Engineer: A phenylalanine on a loop sits at the centre of this site. The target is an archaeal ferrous iron transporter FeoA-like domain-containing protein, possibly just one domain of it, and the binder is a nanobody, numbered sequentially along its chain.

Target: MNDMDEKAVPLSSLFPGEKAKIVALGHGRGRQRHFRTMGLMEGKIVEIIAVQPARGPIVLNVEGTQIAIGMGMARHILIRKL

Starting nanobody: EVQLVESGGGLVQPGGSLTLSCAASGFTVSSYDMAWYRQAPGKKRELVAGIYSSGSTTYMDSVKGRFTISRDNAKNSVYLQMNSLRAEDTAVYYCARKDVYYDTGGPTLHWGQGTLVTVSS

In silico complex, binder last:
Amino acid sequence: MNDMDEKAVPLSSLFPGEKAKIVALGHGRGRQRHFRTMGLMEGKIVEIIAVQPARGPIVLNVEGTQIAIGMGMARHILIRKL
Amino acid sequence: EVQLVESGGGLVQPGGSLTLSCAASGFTVSSYDMAWYRQAPGKKRELVAGIYSSGSTTYMDSVKGRFTISRDNAKNSVYLQMNSLRAEDTAVYYCARKDVYYDTGGPTLHWGQGTLVTVSS
Repeated sequence: MNDMDEKAVPLSSLFPGEKAKIVALGHGRGRQRHFRTMGLMEGKIVEIIAVQPARGPIVLNVEGTQIAIGMGMARHILIRKL
Repeated sequence: EVQLVESGGGLVQPGGSLTLSCAASGFTVSSYDMAWYRQAPGKKRELVAGIYSSGSTTYMDSVKGRFTISRDNAKNSVYLQMNSLRAEDTAVYYCARKDVYYDTGGPTLHWGQGTLVTVSS
């Protein structure tokens, strides 16, 4: 039980509309700076906003702010399910 | 071809119960993350409950304790048991399979056609 609650998993493991906490944003100064500029930070609650089939950017709601990121960036985001 | 066919919707009084069914074909239900979503008139479609391929479940806060998602692998089906229904549960309910795309996008959903649930006196 507790181990599953602490396990970091990719953002893509969420159902669209499921909320989770960001626990890692990958490595690399450029990537982390880009994430930070967009308002993505460890500890923030995130949800995937996807209601239609789409192969474009992932739209996230991060504590009320909607942002769009490409999958190349999104795959570096790790979350913990709430 | 992937198909999801929902059934079990109907008119029910507040406090009543309904069981929704989602019959899947073209894939094995236990190999995918499956969910129920709902859409009320004039509202966006929202996650109600999900069941991961592992068997773990998740629920939106307003339905916790009243709704139960389950699956029957032998019947290749997913269910939503809805108890203590309220007027605000009135919506079209959709079964969904979560698809994963590793190259270009995040998780997307394959939708069924929907089944209408009306909770009214």

How do they meet?

Analyst: That phenylalanine, target F15, is surrounded by the binder's D33 and A35 in CDR1, L47 in the framework, Y52 and T58 in CDR2, and K98 in CDR3. Binder Y37 hydrogen bonds to the backbone of target P16. All structures and effects here are computed, and each verdict rests on a prediction model's score for the interface rather than on an experiment. Each mutant is built from and compared with the reference, the best design so far.

Engineer: What does D33G do in CDR1?

Analyst: Predicted binding is much weaker. Binder D33 lies against target F15, and with glycine there the complex cannot be placed reliably. Deleting the side chain may remove a wall of the pocket or loosen the loop.

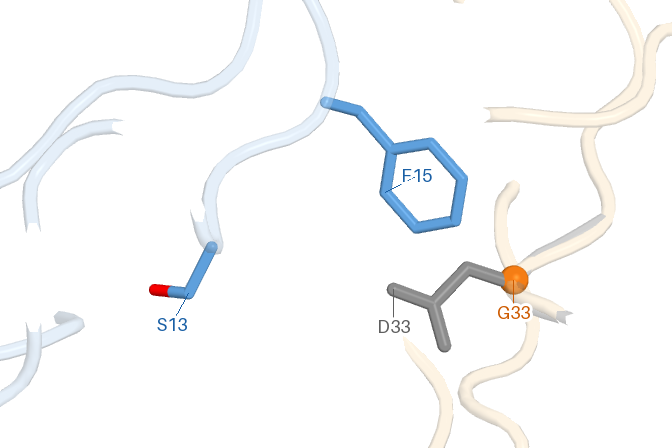
D33G overlaid on the reference pose, with the old side chain gray, the new residue orange, and target S13 and F15 blue. Here and below, any dashes link polar atoms that lie close in one sampled model; the text follows the consensus of the predictions, so the two can differ.

Engineer: And Y52M in CDR2?

Analyst: It is predicted to impair binding. The tyrosine touches target F15 and K81 and hydrogen bonds to E18, while the mutant has no dependable pose. Methionine offers a nonpolar surface but no hydrogen bond donor, which may matter here.

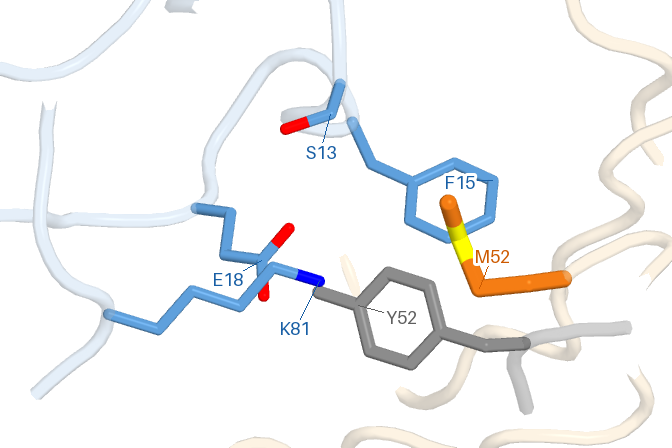
Y52M beside target S13, F15, E18 and K81.

Engineer: How does P107V fare in CDR3?

Analyst: Predicted binding is stronger, and this mutant becomes the reference. Valine keeps proline's contacts with target S12 and I48 and adds P16. Binder Y101 also gains contact with target A54, and binder T108 hydrogen bonds to the backbone of target V51. Releasing proline's backbone constraint may let the loop settle more closely.

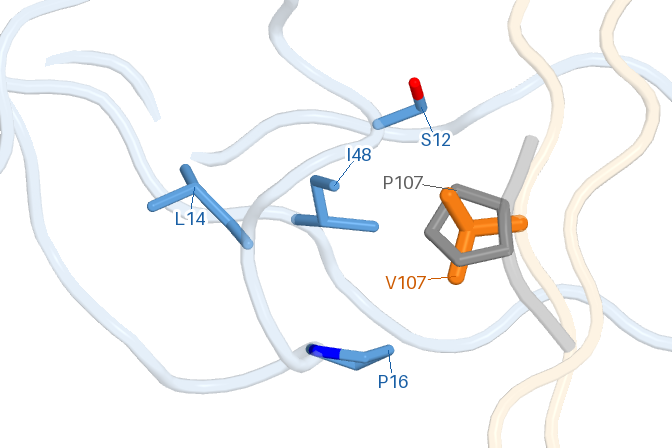
P107V with target S12, L14, P16 and I48.

Engineer: What about T58V+L109Y?

Analyst: The calculation strongly disfavors the pair. In the reference, binder T58 rests on target F15, and L109 in CDR3 on target P16. The mutant's placement is uncertain, and the effect of losing threonine's hydroxyl cannot be separated from that of adding a ring.

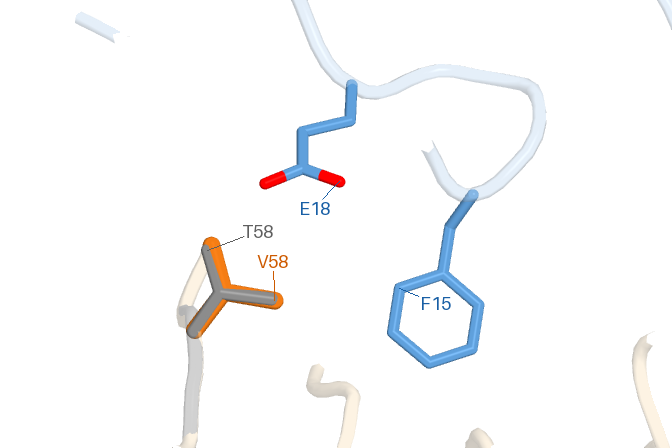
T58V overlaid on the reference pose, near target F15 and E18.

Engineer: What happens with K98S?

Analyst: Predicted binding is reduced. The lysine hydrogen bonds to the backbone of target S12, S13 and L14 while lying against F15. Serine keeps only the F15 contact, apparently too short to reach that backbone. Binder Y101, V107 and T108 lose contacts too, although T58 gains one with target E18.

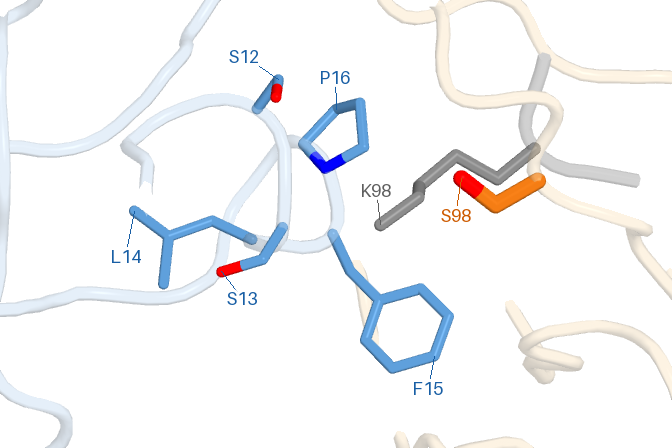
K98S with target S12, S13, L14, F15 and P16.

Engineer: And V107F?

Analyst: Predicted binding is essentially unchanged, so valine stays. The ring keeps target S12, P16 and I48 and reaches V51. Elsewhere, binder G105 gains a hydrogen bond to target S12, but K98 loses its packing against target F15 and T108 its bond to target V51. The gains and losses may cancel.

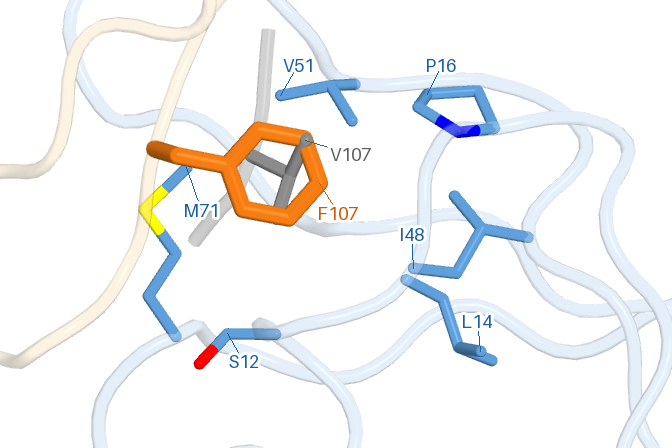
V107F among target S12, L14, P16, I48, V51 and M71.

Engineer: How does V107N compare?

Analyst: It is inferior by the score. Asparagine hydrogen bonds to the backbone of target S12 and L14 and still touches P16, but gives up I48. Binder K98 loses its bond to target L14, and T108 its bond to target V51. The amide may be competing with the lysine for the same stretch of backbone.

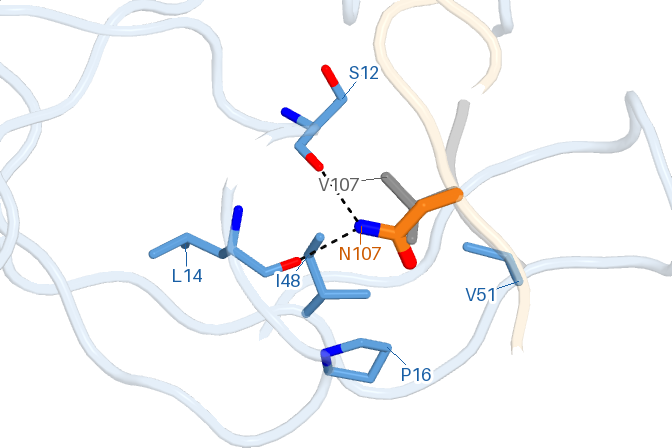
V107N with target S12, L14, P16, I48 and V51.

Engineer: What does Y52Q do?

Analyst: Predicted binding is about level, and the reference keeps tyrosine. Glutamine gives up the hydrogen bonds to target E18 and K81, but stays against F15 and bonds to the backbone of S13. Taken with Y52M, this suggests that the position suits packing combined with hydrogen bonding, with or without a ring.

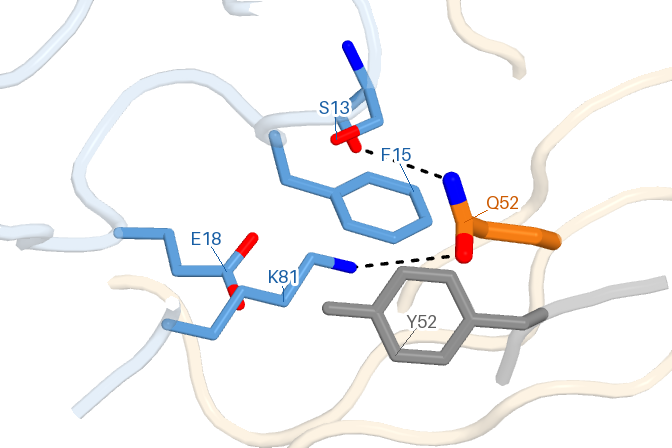
Y52Q beside target S13, F15, E18 and K81.

Engineer: And A35I in CDR1?

Analyst: It is predicted to impair binding severely. Alanine's methyl group sits against target F15, and no trustworthy pose emerges with isoleucine. The larger, branched side chain probably takes space that the target's ring needs.

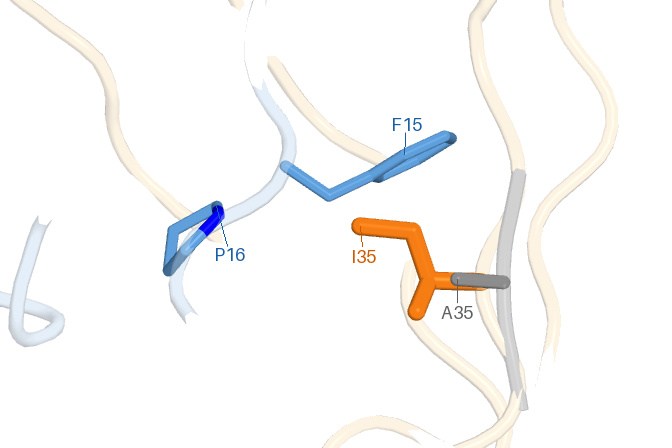
A35I overlaid on the reference pose, with target F15 and P16.

Engineer: What about Y101D+T104G in CDR3?

Analyst: Predicted binding is weaker. Binder Y101 touches target A54 and R55, whereas aspartate keeps only R55. Binder T104 packs against target M71 and shares a backbone hydrogen bond with R75, whereas glycine only grazes R55, G56, P57 and M71. The salt bridge from binder D103 to target R55 also disappears, so an extra acid near an arginine does not guarantee better pairing. Either mutation could be responsible.

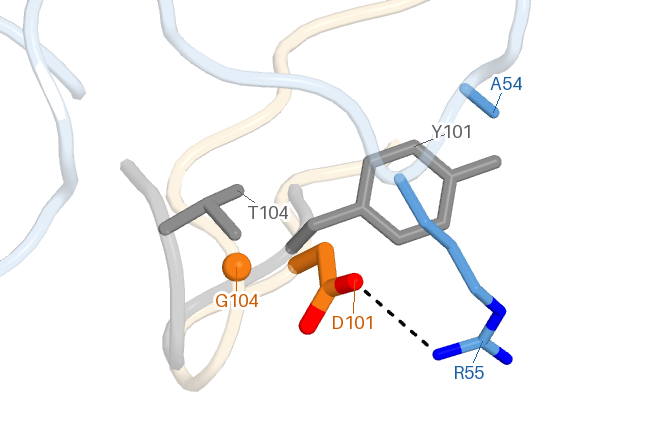
Y101D+T104G near target A54 and R55, with the old binder overlaid on the new pose.

Engineer: How does V107N+L109H fare?

Analyst: It is far inferior by the score. Both original side chains give target P16 a nonpolar partner, and their polar replacements leave the complex without a reliable arrangement. V107N alone costs less, which suggests that histidine adds to the damage, at least in this combination.

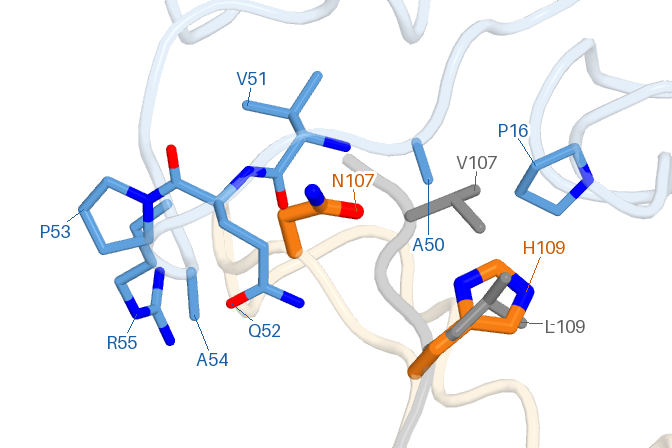
V107N+L109H overlaid on the reference pose, with target P16 and A50 through R55.

Engineer: And V107I?

Analyst: The calculation has no real preference, so valine remains. Isoleucine touches the same target residues, S12, P16 and I48. Its extra carbon seems to fit without finding a new partner.

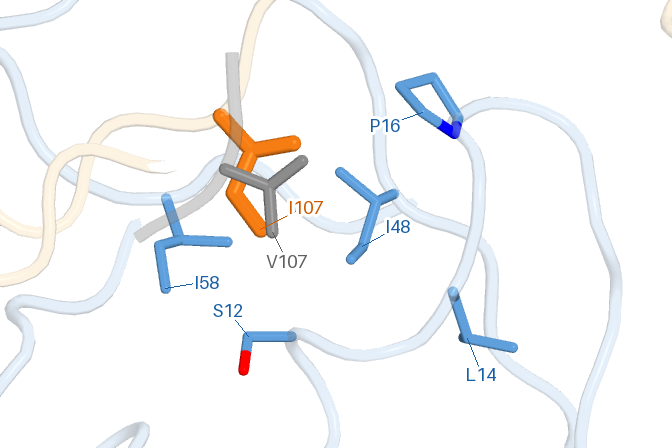
V107I with target S12, L14, P16, I48 and I58.

Engineer: What happens with V100Y+T104M in CDR3?

Analyst: Predicted binding is greatly reduced. In the reference, binder V100 just brushes target S12, and T104 meets target M71 and R75. Both replacements are larger and might crowd the loop, but the mutant's pose is too uncertain for contacts to explain the loss.

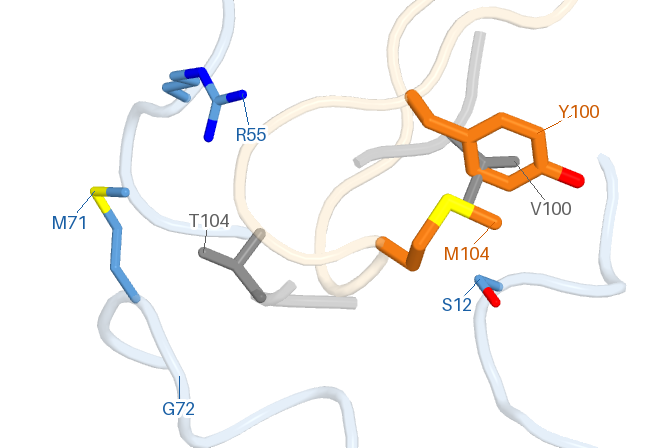
V100Y+T104M overlaid on the reference pose, with target S12, R55, M71 and G72.

Engineer: What does G50V do in CDR2?

Analyst: It is disfavored by the calculation. Glycine hardly reaches target F15, while valine packs against it. Binder L109 also gains contact with that ring, but T58 loses it, and T108 loses its hydrogen bond to target V51. The room left by glycine may be part of how the ring seats itself.

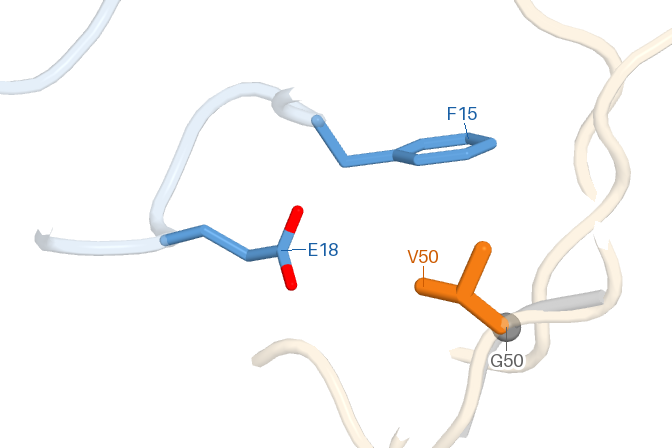
G50V near target F15 and E18, with the old binder overlaid on the new pose.

Engineer: And G50I+K98S?

Analyst: Predicted binding is far weaker, and no pose is convincing. The pair plausibly crowds target F15 while removing lysine's bonds to the neighboring target backbone. That agrees with G50V and K98S, although G50I is not seen alone.

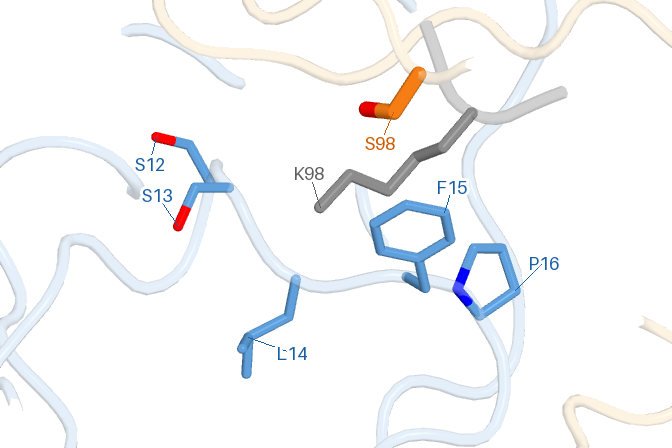
The K98S mutation of the pair, with target S12 through P16.

Engineer: How about L109F?

Analyst: It is predicted to impair binding sharply. Leucine rests against target P16, and phenylalanine yields no reliable complex. Both are hydrophobic, so size or shape is the likely problem. This also makes the rings in L109Y and L109H plausible contributors to those earlier losses.

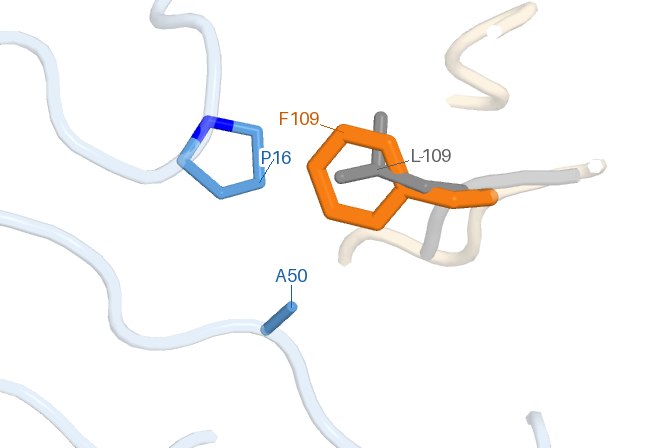
L109F overlaid on the reference pose, beside target P16 and A50.

Engineer: What does Y101F do?

Analyst: Predicted binding is improved, and the reference now carries Y101F+P107V. Without the hydroxyl, the ring keeps target R55 but leaves A54. Binder T108 moves its hydrogen bond from the backbone of target V51 to that of Q52, and binder V107 loses target I48. These contacts do not clearly explain the gain.

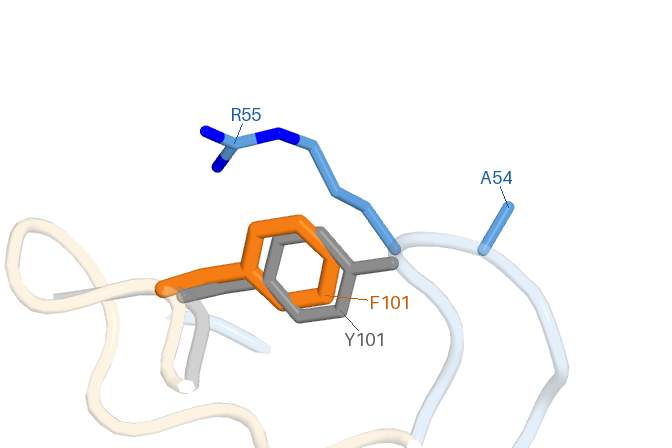
Y101F beside target A54 and R55.

Engineer: And T104D+G106M in CDR3?

Analyst: The pair is superior by the score and is carried forward. Binder D104 keeps the contact with target M71 and forms a salt bridge with R55, although the backbone hydrogen bonds to G72 and R75 are gone. Where glycine only skims target M71, binder M106 lies across G56, P57, I58, G70 and M71. Binder D103, T108 and L109 gain contacts with target R75, A54 and V51, respectively, while T108 loses its bond to target Q52. Charge pairing and nonpolar burial could both help, but neither mutation is isolated.

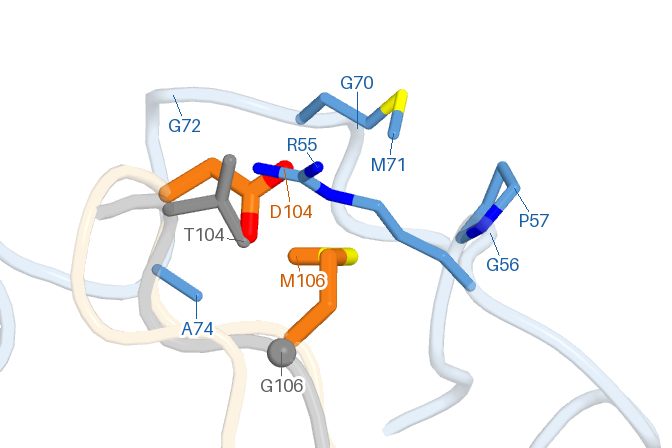
T104D+G106M with target R55, G56, P57, G70, M71, G72 and A74.

Engineer: Which design comes out best overall?

Analyst: The one carrying Y101F+T104D+G106M+P107V, all in CDR3. Its predicted binding is much stronger than that of the starting nanobody, and its interface is modelled with confidence.

Final nanobody: EVQLVESGGGLVQPGGSLTLSCAASGFTVSSYDMAWYRQAPGKKRELVAGIYSSGSTTYMDSVKGRFTISRDNAKNSVYLQMNSLRAEDTAVYYCARKDVFYDDGMVTLHWGQGTLVTVSS

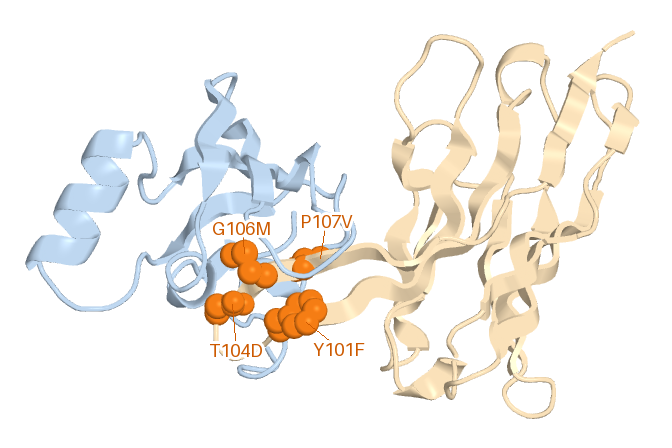
The whole final complex, with the target pale blue, the binder pale orange, and side chains that differ from the start as orange spheres.

Engineer: So what does this target want from a binder?

Analyst: The predictions favor a fitted pocket for target F15, lined by binder D33, L47 and T58, with small residues at binder positions 35 and 50. They favor a long hydrogen bond donor, K98, that reaches the target backbone from S12 to L14, and a binder residue at 52 that both packs and hydrogen bonds, such as tyrosine or glutamine.

Around target P16, they favor leucine at binder 109 and a hydrophobic residue at 107, where valine, isoleucine and phenylalanine perform alike. Toward target R55 and M71, they favor binder F101 and, as a pair, acidic D104 and nonpolar M106, alongside the existing D103 salt bridge.

They disfavor added bulk at binder 35 or 50, stripping back the side chain at 33 or 98, methionine at 52, asparagine at 107, and an aromatic ring at 109.